# Substitutions in a minibinder against a DUF2591 domain-containing protein

Target, a DUF2591 domain-containing protein: MTEPIKLNKMRTSELTGAALDWAVAKCEGMSRLDERVTSEGVSWAGDFFQPSKHWSEGGPIIERERISTEWSSLWNCWTARDLRNAAFSFTGPTPLIAAMRCFVASRLGEEVEVPDELA

Starting binder: SMGFLERLEAKFREELDRDLAVLWNEHGVKSELVEKLSNRGFDIMYEVYDEAEEDDTVEEVNRRALQRTSKVVMAVLQ

Folding the sequences together gives this model.
């Protein structure tokens, strides 16, 4: 990429897929030595980082941040919340998506800037 | 041990508060409206409790109350 990355503001509650995974990587302070931003996500040394899709990557974040995930009969989807701040709740179609949205919001707030090609 | 209604109230409070918190994170709903929806949710819970059969569990009554409350919440949000 030879030009500055254009950023687009999105609500954290709407992040999914590569945009969500990118926001999580940003929160983790991941180095970009081999970083590639594509429509499929963020690549680090040839491996995709997909915490919103893979439990092996999202699970450690859930454990470290003490994020609770529950099925919601009210919303008919998954919710996630920071156990230290129960009023901070996010939804998602899967526990990982809900939890990663919750994590991103805790670090970056309810709006985040993501590369335009991921928006 | 706690009685049926006491267990229902505790479970419903926890789950409703958790779920209604979504309203200000994802829908920008003001705290006054959230409080009104919470109050309406409890009214619904007591109605569902009054309709419950002797063999209903706390879990089933709670789920039914939340699902009925959901219809009210969705109507408000449209």
């Amino acid at each position: 990429m030879t030009e500055p990355i254009k950023l687009n503001k999105m609500r954290t509650s709407e992040l999914t897929g590569a945009a969500l995974d990118w926001a999580v990587a940003k929160c983790e302070g991941m180095s970009r030595l081999d970083e590639r931003v594509t429509s499929e996500g963020v690549s680090w040394a040839g491996d995709f980082f997909q915490p919103s899709k893979h439990w092996s990557e999202g699970g450690p974040i859930i454990e470290r941040e003490r994020i609770s995930t529950e099925w919601s009969s009210l919303w008919n989807c998954w919710t996630a919340r920071d156990l230290r701040n129960a009023a901070f709740s996010f939804t998602g179609p899967t526990p990982l998506i809900a939890a990663m949205r919750c994590f991103v919001a805790s670090r970056l707030g309810e709006e985040v800037e993501v590369p335009d090609e991921l928006a | 041990s706690m009685g049926f209604l006491e267990r229902l109230e505790a479970k419903f409070r926890e789950e409703l508060d958790r779920d209604l918190a979504v309203l200000w994170n994802e829908h920008g709903v003001k705290s006054e409206l959230v409080e009104k929806l919470s109050n309406r949710g409890f009214d619904i819970m007591y109605e569902v409790y009054d309709e419950a059969e002797e063999d209903d569990t706390v879990e089933e009554v709670n789920r039914r109350a939340l699902q009925r409350t959901s219809k009210v919440v969705m109507a408000v949000l449209q």

All structures and binding outcomes here are computed predictions, not measurements.

1. The first variant combines L16V in binder helix 1 with S70F in helix 3. L16 only grazes target L74, while S70 packs against it and hydrogen-bonds to its backbone. Once both substitutions are made, the binder is predicted to bind more loosely. It has no reliable pose to explain why, and the starting design remains the baseline.

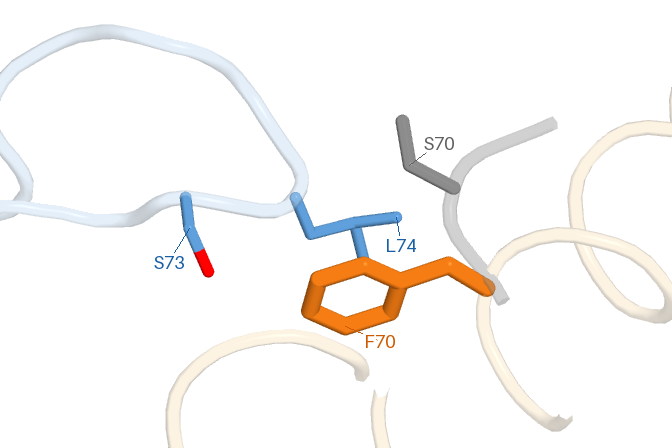
S70F beside target S73 and L74, with the old side chain gray, the new one orange and target residues blue. Throughout, dashed lines are the polar contacts of just the one model drawn; the text goes by what most predictions agree on, which may be fewer bonds.

2. V22Y and M74Y replace binder residues that both rest on target W75, with V22 also meeting target S89 and T91. Per the model, the pair probably lowers affinity sharply. No dependable pose emerges. The tyrosines may crowd the space around the tryptophan, though either could be responsible.

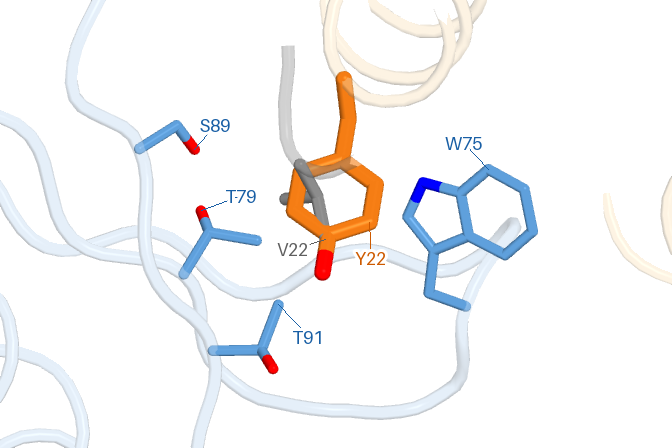
V22Y with target W75, T79, S89 and T91.

3. E26Q neutralizes a helix 1 glutamate that touches target S13 and hydrogen-bonds to the backbone and side chain of target T91. With E26Q installed, the design is expected to prove a far superior binder, and it becomes the baseline. Glutamine keeps those contacts and adds packing against target F90 and T91, while binder V73 gains target L74. An amide has the same reach as the carboxylate, but can donate hydrogen bonds and probably costs less to bury against this strand.

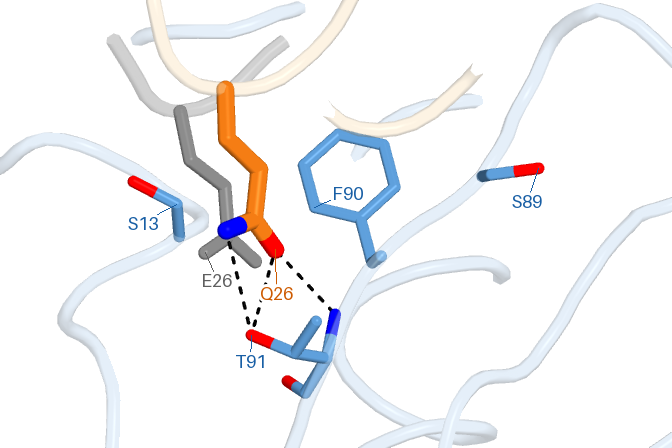
E26Q with target S13, S89, F90 and T91.

4. R63K exchanges one positive side chain for another in helix 3, where the arginine only brushes target S73. Taken alone, this variant may well bind as tightly as the baseline, by the prediction, and it is not kept. Lysine is just as peripheral, which likely explains the tolerance. A salt bridge appears between binder R18 and target E70 without evident benefit.

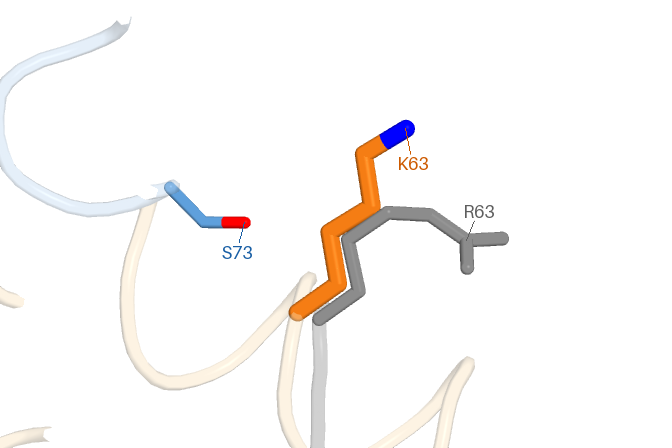
R63K beside target S73.

5. Q26T shortens the binder glutamine that lies against target S13, F90 and T91 and hydrogen-bonds to the last. Set against the baseline, the variant is a much weaker binder in the model. Threonine holds no lasting contact, and neighboring binder N25 loses its hold on target A87 and F88. Since both glutamate and glutamine reach target T91, length appears to matter as well as neutrality.

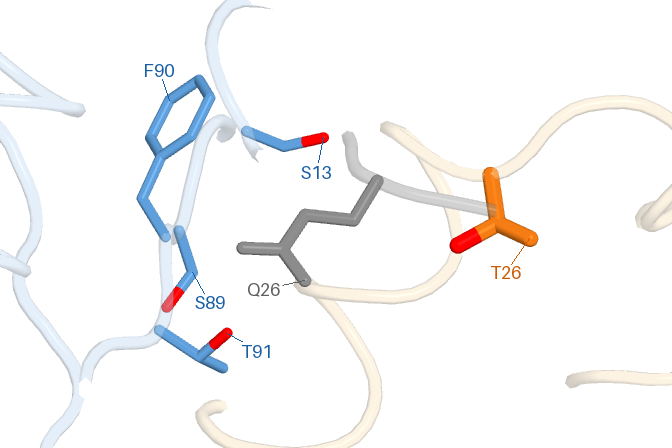
Q26T with target S13, S89, F90 and T91.

6. V73M lengthens a helix 3 side chain nestled against target L74 and W75. Should the binder carry V73M, its affinity is predicted to fall steeply. The binder can no longer be placed with confidence. Methionine is also hydrophobic, so the likelier problem is fitting a longer chain into a space suited to valine.

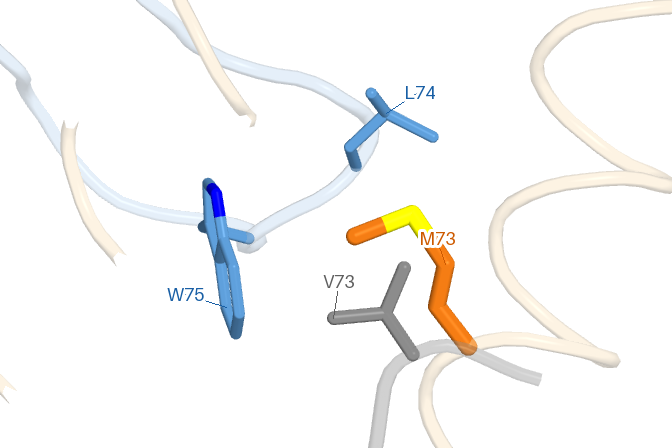
V73M beside target L74 and W75.

7. H27V replaces a helix 1 histidine that only skims target W75. Once it is in place, the modelled binder holds the target far more loosely. Valine makes marginal contact with target R11, while binder Q26 loses target S13 and F90, and binder N25 loses its hydrogen bond to target A87. The histidine may help position these neighbors.

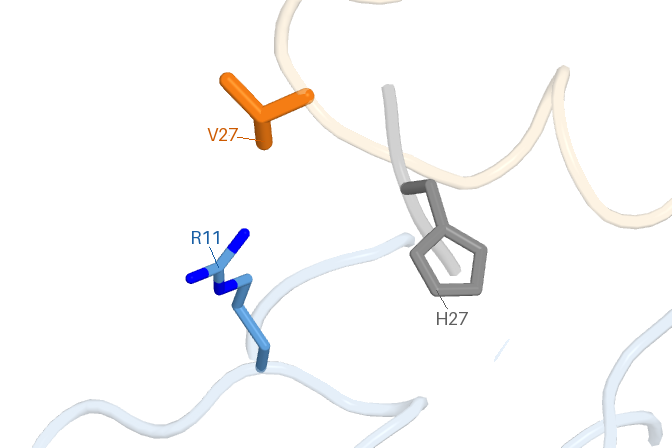
H27V near target R11, with the old binder laid onto the new pose.

8. N25S trims a helix 1 asparagine that hydrogen-bonds to the backbone of target A87 and S89 and lies along target F88, S89 and F90. Per the model, N25S probably boosts affinity, and it joins E26Q in the baseline. Serine preserves all these contacts, and binder R18 forms a salt bridge with target E70. A small hydroxyl side chain may satisfy the same backbone groups with less crowding.

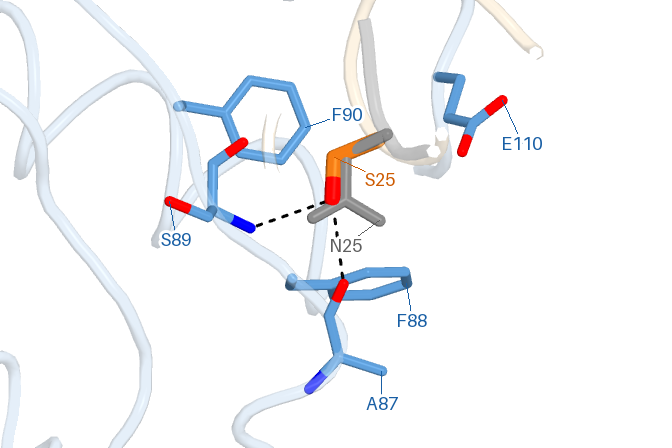
N25S with target A87, F88, S89 and F90.

9. S70I puts a branched hydrophobic residue where the binder's serine touches target L74 and hydrogen-bonds to its backbone. With S70I installed, the design is predicted to be a far inferior binder. Isoleucine packs against target S73 and L74 but loses the hydrogen bond. Binder L66 also leaves target S73, and binder V73 leaves target W75, suggesting that the bulk displaces helix 3.

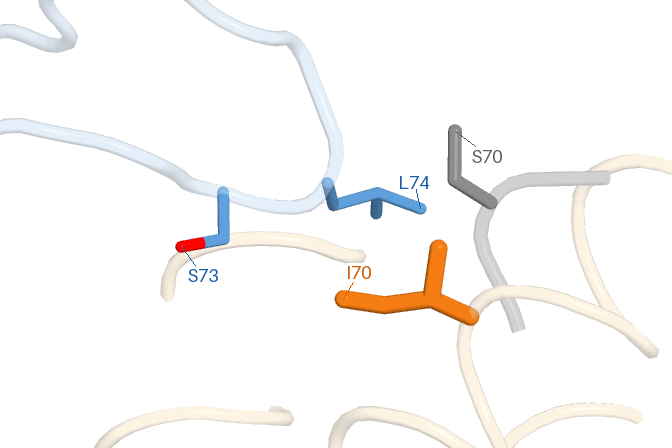
S70I beside target S73 and L74.

10. M74K places a charge where the binder's methionine leans on target W75. Taken alone, the variant may well bind less tightly than the baseline, according to the model. Lysine finds no stable contact, and binder V73 loses target L74. The charged tip probably prefers water to this hydrophobic patch.

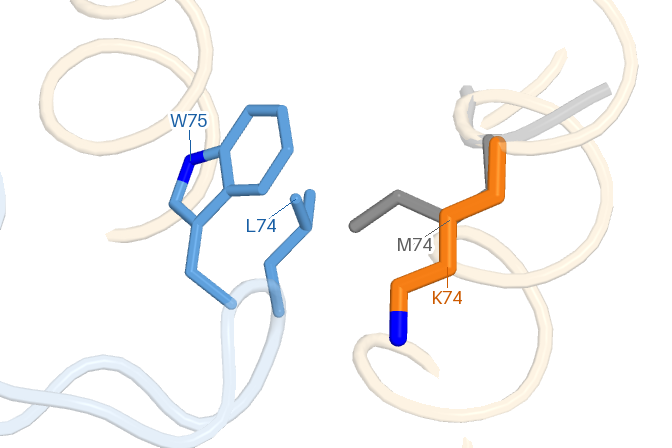
M74K beside target L74 and W75.

11. H27R gives the binder a long, positive side chain in place of the histidine at the fringe of target W75. Set against the baseline, this variant is a far weaker predicted binder. Arginine makes no persistent contact, and the salt bridge from binder R18 to target E70 disappears. These changes hardly explain so large a loss, but together with H27V they suggest a structural role for histidine.

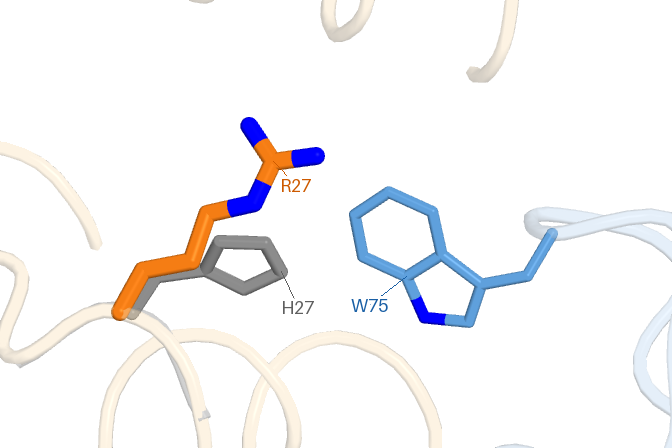
H27R near target W75.

12. R18W replaces a helix 1 arginine that forms a salt bridge with target E70 and packs against both it and the like-charged target R81. Should the binder carry R18W, its computed affinity will fall. The new residue meets target R81 and A86 and makes a backbone hydrogen bond with target S89, but abandons target E70, while binder S25 loses target F88. The new contacts apparently do not repay those lost.

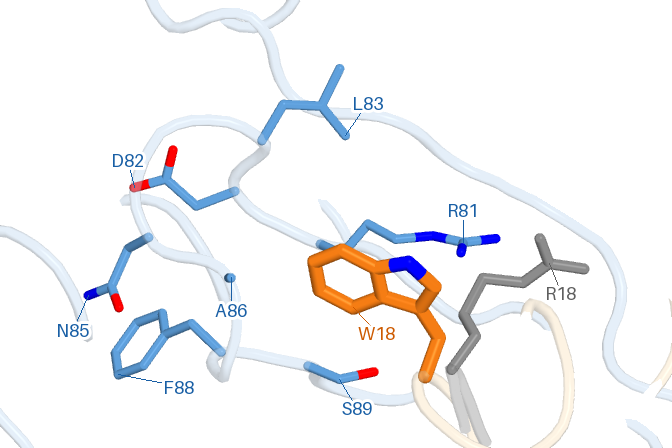
R18W with target R81, A86, F88 and S89.

13. S25Q and L66F enlarge a residue on each binding helix. Binder S25 lies along target A87 to F90 and bonds to the backbone there, while binder L66 rests on target S73. Once both are introduced, the binder is expected to bind much more loosely. There is no trustworthy pose. Overcrowding by glutamine would fit the preference for serine over asparagine, but its effect cannot be separated from that of L66F.

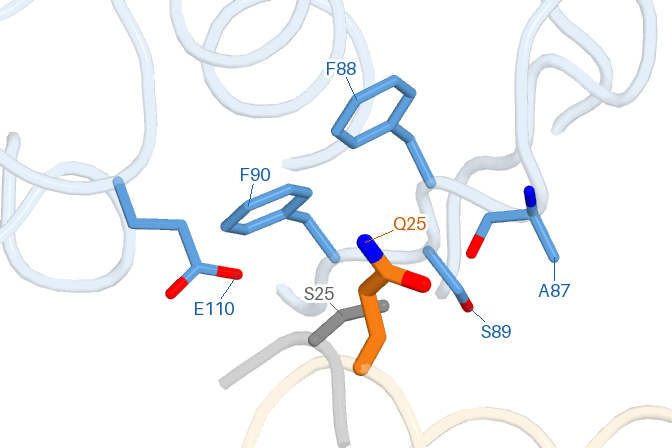
S25Q with target A87, F88, S89 and F90.

14. L23I and S70I change the binder leucine that sits against target W75 and the serine bonded to the backbone of target L74. Per the model, the pair probably lowers affinity greatly. The pose becomes uncertain. S70I is already damaging alone, so this variant says little about isoleucine at position 23.

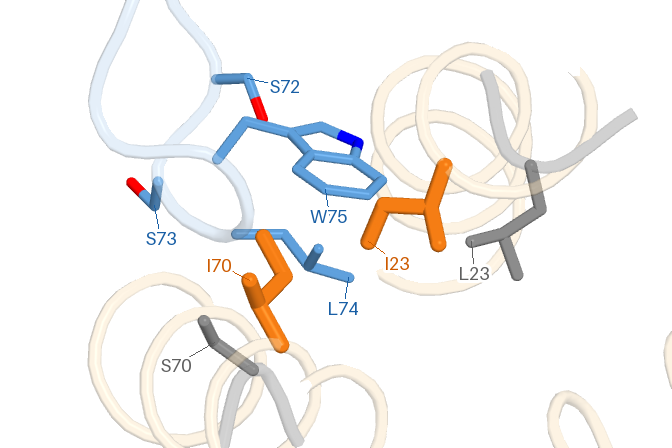
S70I and L23I near target S72, S73, L74 and W75, with the variant laid onto the earlier design's pose.

15. D19M and A21L both alter helix 1. D19 hydrogen-bonds to target S72, packs against target L74 and W75, and has a backbone hydrogen bond with the latter; A21 only grazes target A86, A87 and S89. With both installed, the design is expected to prove a much poorer binder. No reliable pose results. Losing aspartate's polar grip on the loop is a plausible cause, as is leucine's added bulk.

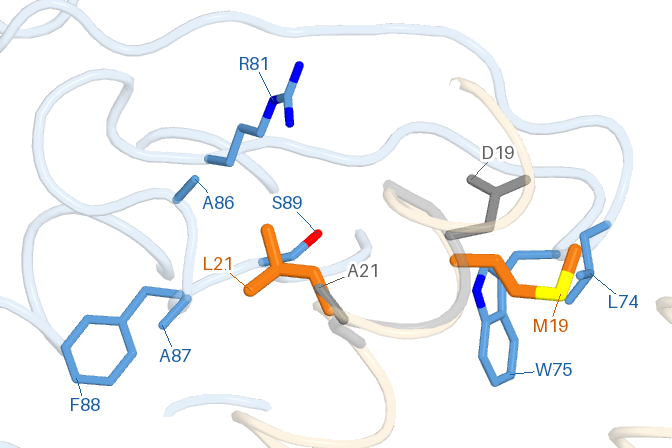
D19M and A21L near target L74, W75, A86, A87 and S89, with the variant laid onto the earlier design's pose.

16. R18H shortens the binder arginine that spans target E70 and R81. Taken alone, it may well leave the binder far less tightly bound than the baseline, the model suggests. Histidine still touches both residues but forms no salt bridge. Its shorter, mostly neutral side chain likely complements the glutamate poorly, even though it eases the repulsion from target R81.

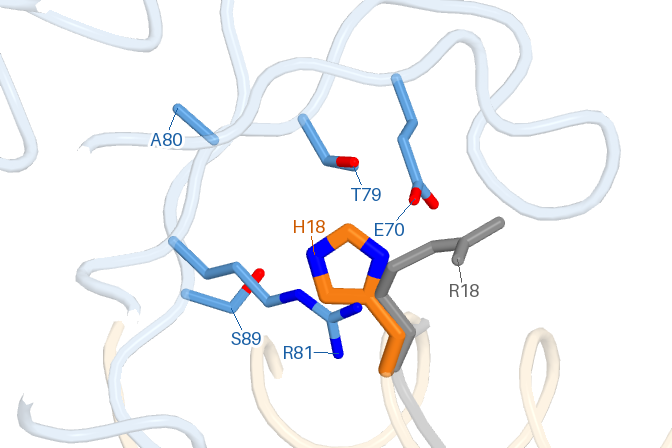
R18H with target E70, T79, R81 and S89.

17. L77E makes an acid of the helix 3 leucine lying against target W75. Set against the baseline, the variant is computed to be a much weaker binder. Glutamate keeps no steady contact, and target L74 loses both its hydrogen bond with binder S70 and its packing with binder V73. A carboxylate is probably a poor cover for the indole ring, loosening this stretch of helix.

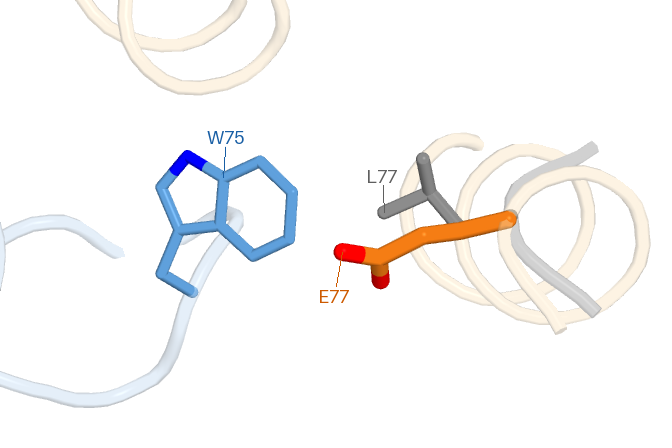
L77E beside target W75.

18. R18L puts a purely hydrophobic side chain where the binder's arginine pairs with target E70 and meets target R81. Should the binder carry R18L, its affinity is expected to drop sharply. No convincing pose is found. Across the substitutions here, reach may count alongside charge, since the large tryptophan costs less than histidine or leucine.

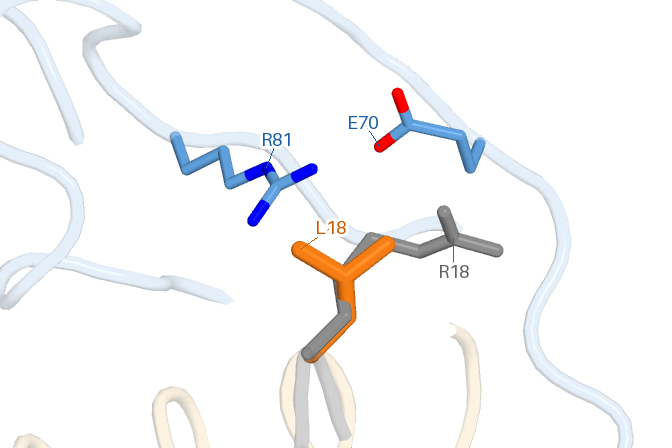
R18L near target E70 and R81, with the variant laid onto the earlier design's pose.

19. W24P and S70G alter helices 1 and 3. Binder W24 packs against target A87 and binder S70 against target L74, each hydrogen-bonding to its partner's backbone. Once both are made, the binder is predicted to bind more tightly, and the pair is carried forward. Proline has no lasting target contact, and glycine only brushes target L74. Binder L66 gains target L74 as binder V73 loses it, and the salt bridge from binder R18 disappears. Both new residues usually destabilize helices, and the contacts do not readily explain the gain. The helices may settle differently against the target, but neither substitution can be credited alone.

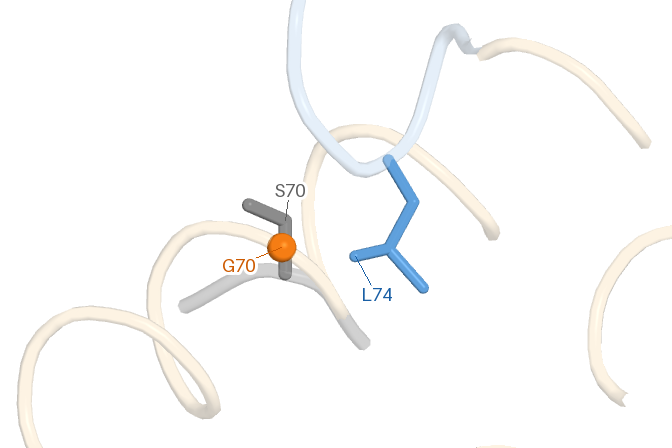
S70G beside target L74.

The best design carries W24P, N25S, E26Q and S70G. It is predicted to bind far better than the start, with a confidently modelled interface.

Final binder: SMGFLERLEAKFREELDRDLAVLPSQHGVKSELVEKLSNRGFDIMYEVYDEAEEDDTVEEVNRRALQRTGKVVMAVLQ

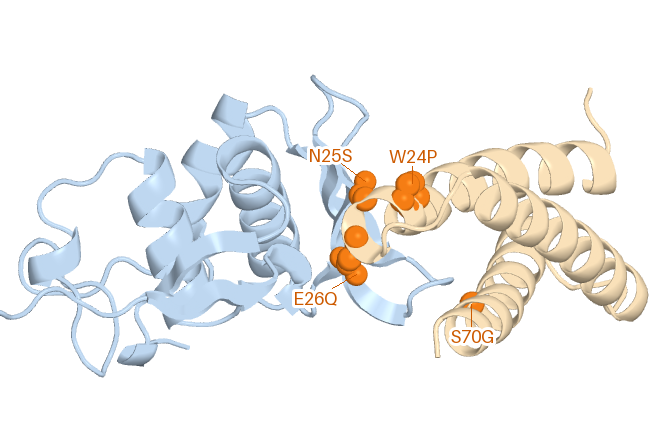
The final complex, with the target pale blue, the binder pale orange and side chains that differ from the start shown as orange spheres.

The predictions favor a binder that meets the target's A87 to T91 stretch with neutral, polar side chains of the proper length. Binder position 25 does best with a small serine that bonds to the target backbone. Position 26 does best with glutamine, which reaches target T91 without bringing a charge and gives the largest predicted gain.

Around the target's S73 to W75 loop, the modelled interface rests on aliphatic packing from binder V22, L23, L66, V73 and L77, with Q67 touching the edge and D19 supplying hydrogen bonds. The evidence is firmest for V73 and L77, because positions 19, 22, 23 and 66 change only in paired substitutions. Arginine is the preferred residue tried at binder position 18, facing target E70 and R81, although its salt bridge comes and goes. Binder H27 is worth keeping despite its scant contact, and position 70 is best left small, as serine or as glycine alongside P24.

The predictions argue against added bulk at binder positions 70 and 73, lysine at 74 or glutamate at 77 beside target W75, and a side chain at 26 too short to reach the target strand.